# Antibody Fv variants against UPF0235 protein EV652_10123

Target, UPF0235 protein EV652_10123 from Actinomycetota: MRILLRVKPGASRTAVGGRYDGPSGPALVVSVAARAVEGQATKAVLEEVAAAFGVRRSAVTLVRGATSRDKLVAVEGEENVLRPRLEHLLG

Starting Fv, with heavy and light chains each numbered sequentially: VH: QVQLVQSGAEVKETGESLNISCKVSGNSITKYQISWVRQMPGNGLEWMGRIYAGDSEINYRPSFQGHVTISADKSTSTAYLQWRSLKASDTAMYYCAREGKGEGYLDYLVGTLDIWGQGTMVTVSS VL: EIVMTQSPLTLPVTPGAPASISCRSSQSLLPDDKDDDLDWYLQKPGQSPQLLIYLASNRFSGVPDRFSGSGSGTDFTLKISRVEAEDVGVYYCMQFDNYNDFGQGTRLEIK

The two are predicted to dock like this:
């Protein structure tokens, strides 16, 4: 399942949750500390997405947007399990 | 069908100002991220910058920042590329293009330029 | 900014023959995660660019199935199984990060 992320500054810890209705459709918000906006933030973002979906880190891969605020990721697993989790995280 | 319709060709002199336009038809420009791409005569494509009219977020390639201004008017669904003072090196074809729409019902094509305007030729003589 | 290098720069092809165009990015942005961050565009003579392939291997709507894309990370390939006269033009690869970085172009010509 491919998921659009919007990375925002805002928290001292990386947090997953919320909805951003942008030009590419609904995106799952990932809040990061302001100092973590470079490529280091991307690794932390993928780890927190894996935790939020209850999957191993290896099940979450970056498709596009390594240093962009707009990231496309793939989450491996049964879509009928992952989609309700996504809807819950979007709010 | 969404279309990007650009303003007509321009013939200008060095030092003049210019504003070229890209009208989004078939939907509101607030739905889309619009990029500008330059193609100098005989050369390849150069992405210049983009605007998301929904929140007025603008991003420039650093080499173009300060040289052009990208803007949008929500009421006319039109994006603009503007020069305060043209140089001969601004002679080029300029395209607008929409980002981020994929196949089906999912809009998850980040950065992909799927619909292009017809281009605006700008000729700047010394 | 990412430097995208295409090969070859000019590709003369006999009609009906296959063609292959390579694109390499200057760096992998996440070495442990190979991404599919590459689009292919065609600019036919006198026309605007048009999208052919997105995210390495996905054909855009209306693109003939003789076009296929492959690769990941830093090395990508566009293949045309049987070149037709209408395929003449300049092919550009593009990788997105904060900017849209285009390759220099490959001119496909019928010989």

All structures and binding effects here are computed predictions, not measurements.

## 1. Heavy Tyr108

Tryptophan in place of heavy Tyr108 is predicted to be strongly deleterious. This CDR-H3 tyrosine rests against target Leu72. The larger indole may not fit there, but the variant cannot be placed reliably on the target, so the cause is uncertain. The starting design remains the incumbent.

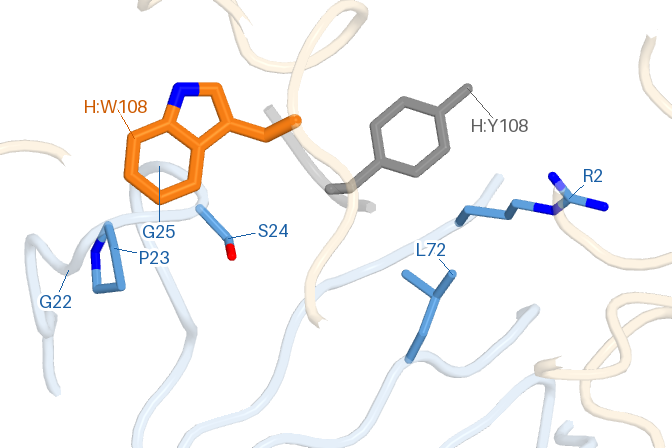
Tryptophan (orange) in place of heavy Tyr108 (gray), overlaid on the earlier pose, with target Arg2, Gly22 to Gly25 and Leu72 in blue. Here and below, any dashes link polar atoms that lie close in one sampled model; only those that persist from model to model count as bonds in the text.

## 2. Heavy Val110

With tryptophan in place of heavy Val110, the Fv is far less likely to bind, by the model. In CDR-H3, the valine makes a backbone hydrogen bond to target Arg64. No convincing complex forms with tryptophan, whose bulk may keep the loop from approaching closely.

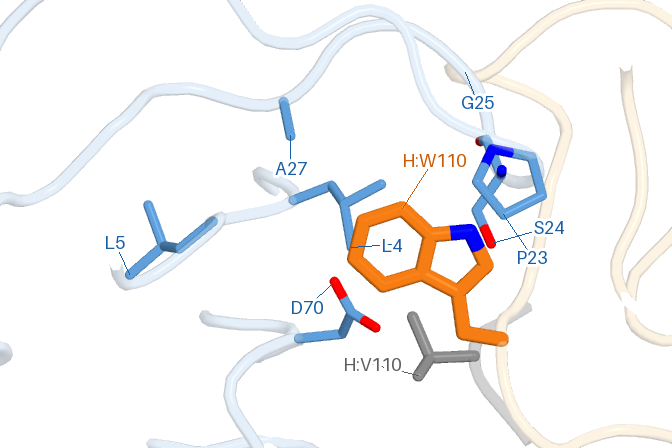
Tryptophan in place of heavy Val110, overlaid on the earlier pose near target Leu4, Ser24 and Asp70.

## 3. Light Asp37

Glutamate in place of light Asp37 gives a much poorer predicted binder. The CDR-L1 aspartate lies against target Arg64 and forms a salt bridge with it, whereas the variant has no dependable binding mode. Since charge is conserved, the extra methylene may be hard to accommodate in this particular design.

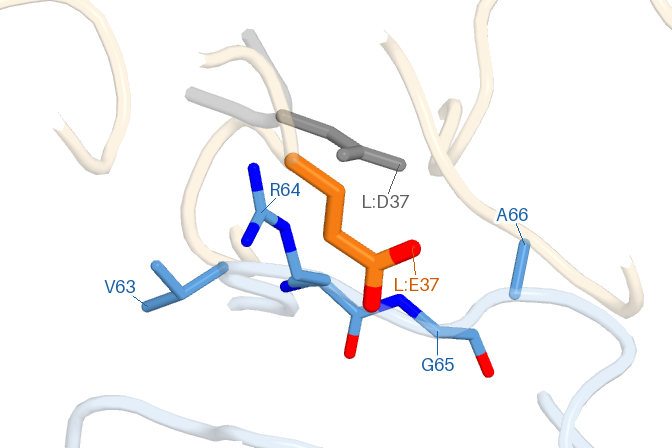
Glutamate in place of light Asp37, overlaid on the earlier pose beside target Val63 to Ala66.

## 4. Heavy Asp55

Isoleucine in place of heavy Asp55 is predicted to be severely damaging. The aspartate, in CDR-H2, hydrogen bonds to target Tyr20. A hydrocarbon side chain cannot do that, which may be why the model finds no reliable complex. The starting design is still the incumbent.

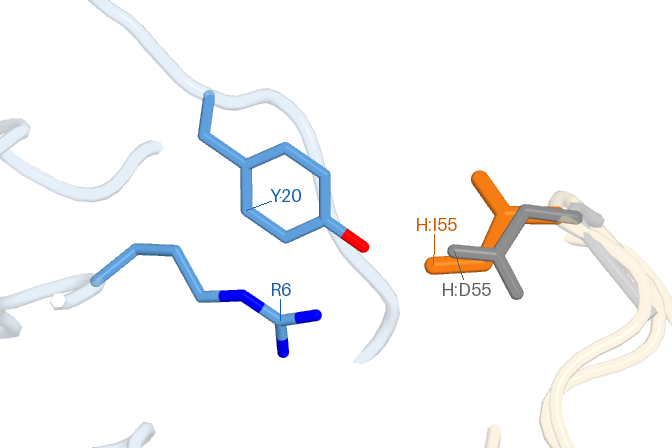
Isoleucine in place of heavy Asp55, overlaid on the earlier pose with target Arg6 and Tyr20.

## 5. Heavy Gln33

Arginine in place of heavy Gln33 is predicted to be beneficial, and this variant becomes the incumbent. The CDR-H1 position keeps its packing against target Pro23 and adds a salt bridge to target Asp70. That pairing plausibly outweighs two apparent costs: the arginine sits near positively charged target Arg6, and heavy Glu57 loses its salt bridge to target Arg69.

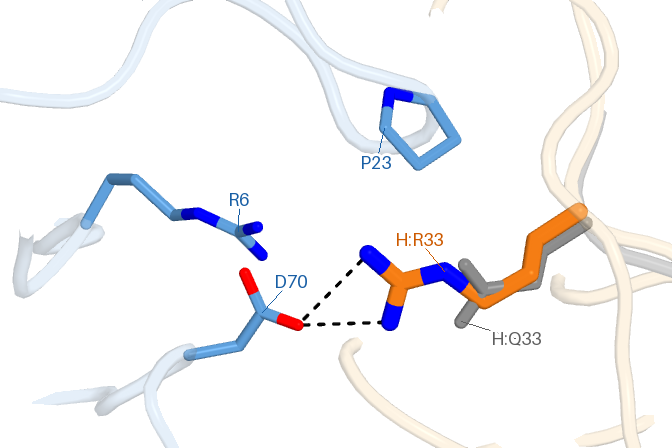
Arginine in place of heavy Gln33, with target Arg6, Pro23 and Asp70.

## 6. Light Phe96

Valine in place of light Phe96 makes a poorer predicted binder and is not kept. The CDR-L3 ring covers target Arg64, Gly65 and Ser68, of which valine reaches only Arg64. Light Asp97 picks up contact with target Gly65, apparently too little to make up for the ring.

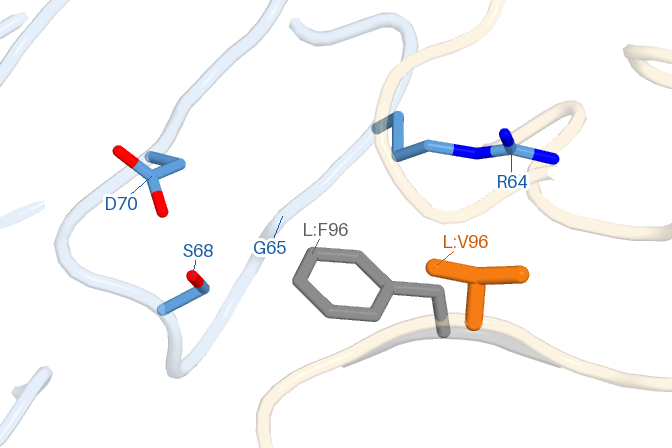
Valine in place of light Phe96, with target Arg64, Gly65, Ser68 and Asp70.

## 7. Heavy Glu99 and Lys101

Lysine in place of heavy Glu99, together with leucine in place of heavy Lys101, is predicted to be strongly deleterious. In the incumbent's CDR-H3, Glu99 only grazes target Ser24, while Lys101 lies against target Pro23 and Ser24 and hydrogen bonds to the proline's backbone. The variant's placement is unresolved. Losing that bond or reversing the nearby charge could each be responsible.

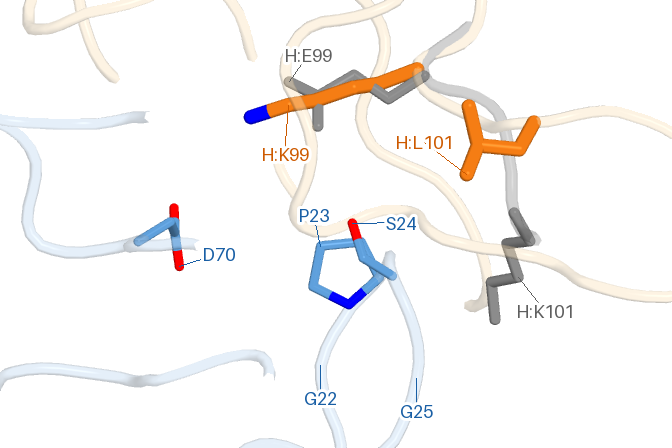
Lysine in place of heavy Glu99 and leucine in place of heavy Lys101, overlaid on the earlier pose near target Pro23, Ser24 and Asp70.

## 8. Light Asp36

Leucine in place of light Asp36 is predicted to be advantageous and joins heavy Arg33 in the incumbent. Both versions of this CDR-L1 residue share a backbone-to-backbone hydrogen bond with target Val63, but leucine also packs against that valine. A nonpolar side chain probably suits this neighbor better than a carboxylate does.

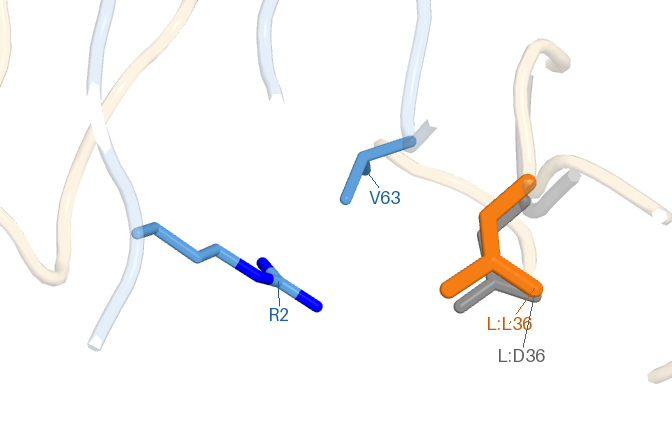
Leucine in place of light Asp36, with target Arg2 and Val63.

## 9. Heavy Gly104 and Val110

Isoleucine in place of heavy Gly104 and leucine in place of heavy Val110 yield a better predicted binder, and both changes enter the incumbent. The glycine has no persistent contact, while isoleucine reaches Leu86 on a target helix. Leucine retains the valine's packing with target Leu4 and backbone hydrogen bond to target Arg64, and adds packing against target Arg64, Asp70 and Lys71.

Elsewhere, heavy Glu57 regains its salt bridge to target Arg69, heavy Lys101 meets target Gly25, and heavy Gly102 forms a backbone hydrogen bond with target Ser24. Light Phe96 loses touch with target Ser68. CDR-H3 seems to sit more snugly, though neither change can be credited alone.

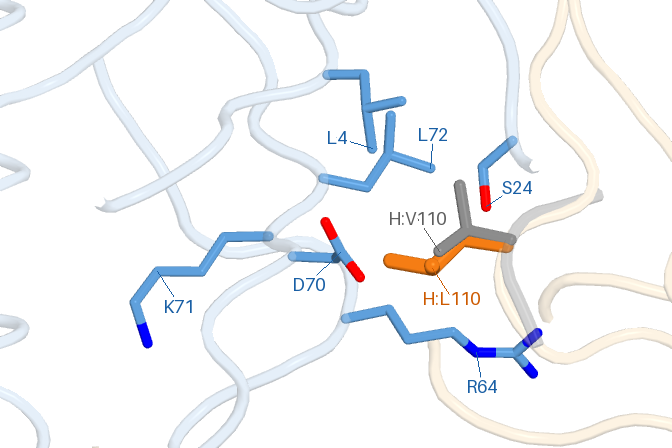
Leucine in place of heavy Val110, with target Leu4, Arg64, Asp70 and Lys71.

## 10. Light Leu55

Glutamine in place of light Leu55 leaves the Fv much less likely to bind, by the model. The CDR-L2 leucine nestles against target Arg64 and Leu72. The variant gives no trustworthy structure, but a polar amide is presumably a poor substitute in this largely nonpolar contact.

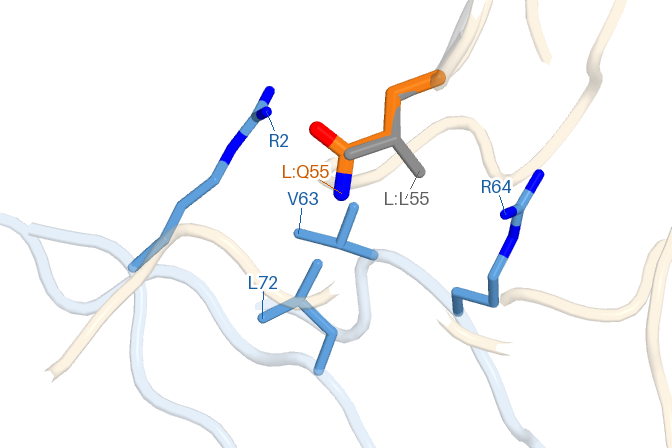
Glutamine in place of light Leu55, overlaid on the earlier pose near target Val63, Arg64 and Leu72.

## 11. Light Asp33

Glycine in place of light Asp33 is predicted to be neutral, so the incumbent stands. The CDR-L1 aspartate forms a salt bridge with target Arg57, touches target Leu62 and hydrogen bonds to its backbone. Glycine keeps none of this. Heavy Ile104 also trades target Leu86 for Pro26, and light Asp35 leaves target Val63. The contacts do not explain why these losses cost so little.

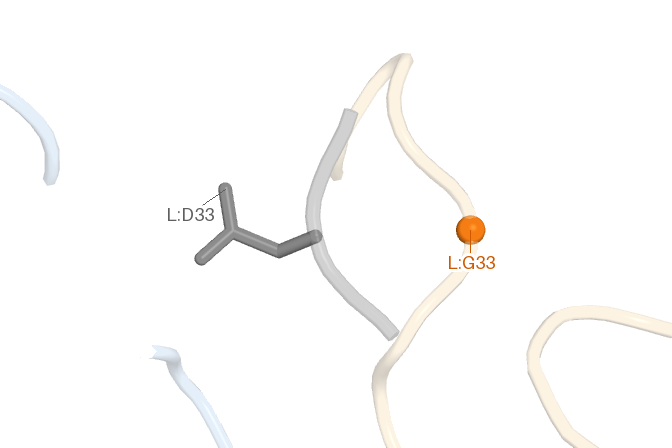
Glycine in place of light Asp33, with the old binder overlaid on the new pose and no target residue near enough to draw.

## 12. Light Asp37

Glutamate in place of light Asp37, now made in the current incumbent, is predicted to be tolerated, with no clear gain, and is not kept. It gives up the aspartate's packing and salt bridge with target Arg64 and pairs with target Arg2 instead. It also packs against target Val63 and makes backbone hydrogen bonds to target Val63 and Arg64.

Light Phe96 recovers target Ser68, while light Asp97 loses its hydrogen bond to that serine. Heavy Glu57 loses its bridge to target Arg69, and light Asp35 its packing with target Val63. The contrast with variant 3 suggests that the changes adopted since then let the interface absorb a rearrangement.

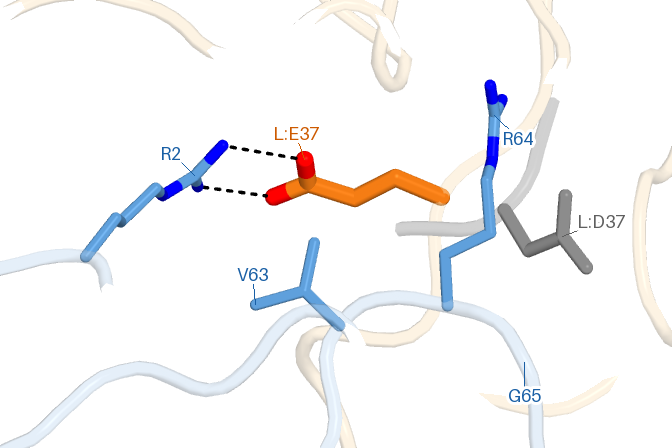
Glutamate in place of light Asp37, with target Arg2, Val63, Arg64 and Gly65.

## 13. Heavy Gly102 and light Leu38

Asparagine in place of heavy Gly102, with isoleucine in place of light Leu38, is predicted to be deleterious. The glycine's backbone hydrogen bond to target Ser24 disappears, and asparagine finds no lasting partner. Heavy Ile104 loses target Leu86, and heavy Tyr105 loses packing with target Met1 and a hydrogen bond to the target Arg83 backbone. Light residue 38 only brushes target Arg64 either way, and light Leu55 gains target Arg2. A disturbed CDR-H3 seems the likelier cause, but neither change is tested alone.

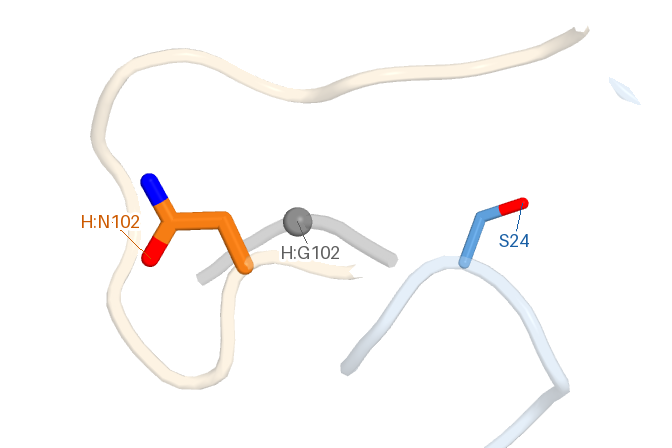
Asparagine in place of heavy Gly102, with target Ser24.

## 14. Heavy Gly100 and light Asp37

Combining isoleucine in place of heavy Gly100 with glycine in place of light Asp37 produces a far poorer predicted binder. Heavy Gly100 skims target Pro23 and Ser24, and light Asp37 supplies a salt bridge to target Arg64. With no credible complex to inspect, crowding in CDR-H3 and loss of the bridge both remain possible causes.

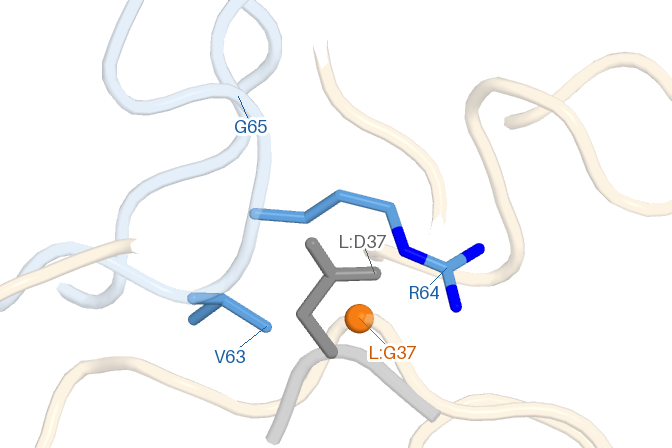
Glycine in place of light Asp37, overlaid on the earlier pose beside target Val63, Arg64 and Gly65.

## 15. Heavy Gly100

Leucine in place of heavy Gly100 is predicted to be highly damaging. It loses even the glycine's faint contact with target Pro23 and Ser24. Further along CDR-H3, heavy Ile104 leaves target Leu86, and heavy Tyr105 loses hydrogen bonds to target Arg83 and Glu87. Glycine may permit a loop shape that bulky residues cannot, which also fits variant 14.

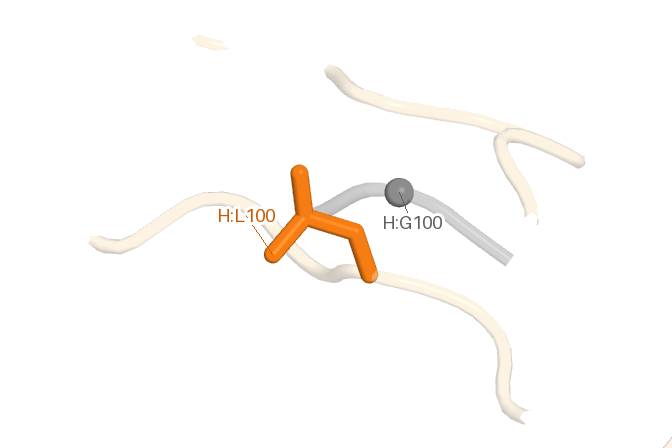
Leucine in place of heavy Gly100, with no target residue close enough to show.

## 16. Heavy Lys31 and Tyr108

Tyrosine in place of heavy Lys31 plus isoleucine in place of heavy Tyr108 is predicted to be neutral, leaving the incumbent unchanged. In CDR-H1, either residue scarcely meets target Pro23. Isoleucine keeps the tyrosine's packing with target Leu4 and Leu72 and adds Arg2, but loses target Gly25 and Pro26, including a hydrogen bond. Heavy Leu110 gains target Leu72. The new packing may offset the losses.

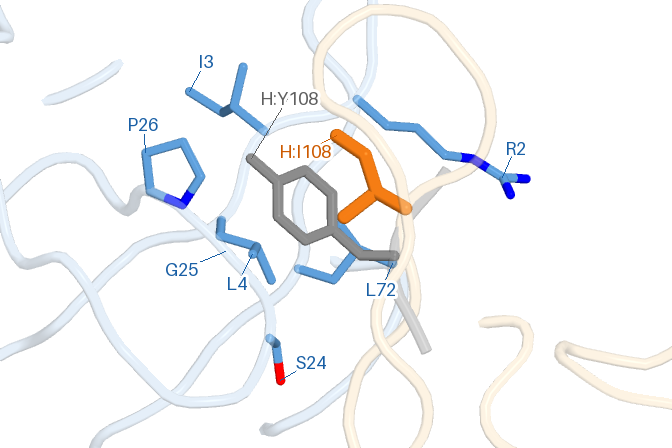
Isoleucine in place of heavy Tyr108, with target Arg2, Leu4, Gly25, Pro26 and Leu72.

## Final design

The best design is variant 9, a far better predicted binder than the start. It carries heavy Arg33, Ile104 and Leu110, and light Leu36.

Final sequence: VH: QVQLVQSGAEVKETGESLNISCKVSGNSITKYRISWVRQMPGNGLEWMGRIYAGDSEINYRPSFQGHVTISADKSTSTAYLQWRSLKASDTAMYYCAREGKGEIYLDYLLGTLDIWGQGTMVTVSS VL: EIVMTQSPLTLPVTPGAPASISCRSSQSLLPDDKDLDLDWYLQKPGQSPQLLIYLASNRFSGVPDRFSGSGSGTDFTLKISRVEAEDVGVYYCMQFDNYNDFGQGTRLEIK

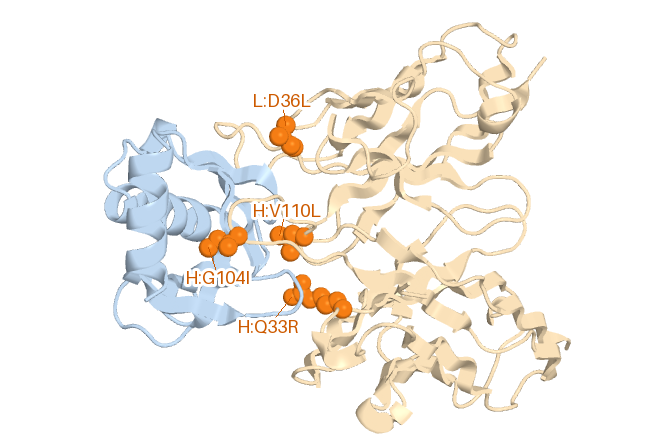
The final complex, with the target pale blue, the binder pale orange and side chains that differ from the start as orange spheres.

## What this target wants

The predictions favor surrounding target Arg64 with acidic partners at light 37 and 39, a hydrogen bond from heavy Thr112, and nonpolar packing from light Leu55, light Phe96 and heavy Leu110. They also favor arginine at heavy 33 to pair with target Asp70, and leucine at light 36 beside target Val63, although only that leucine's backbone bond persists in the final model.

In CDR-H3, aliphatic residues at heavy 104 and 110 are favored as a pair, facing target Leu86 and Leu4. Heavy Tyr105 lies along the target helix, and heavy 108 covers target Leu4 and Leu72 as either tyrosine or isoleucine.

The model disfavors tryptophan at heavy 108 or 110, bulk at heavy Gly100, isoleucine at heavy 55, glutamine at light 55 and valine at light 96. Paired changes also suggest preserving heavy Glu99, Lys101 and Gly102 along the target loop around Ser24. Aspartate is the safer predicted choice at light 37, where tolerance of glutamate depends on the rest of the design.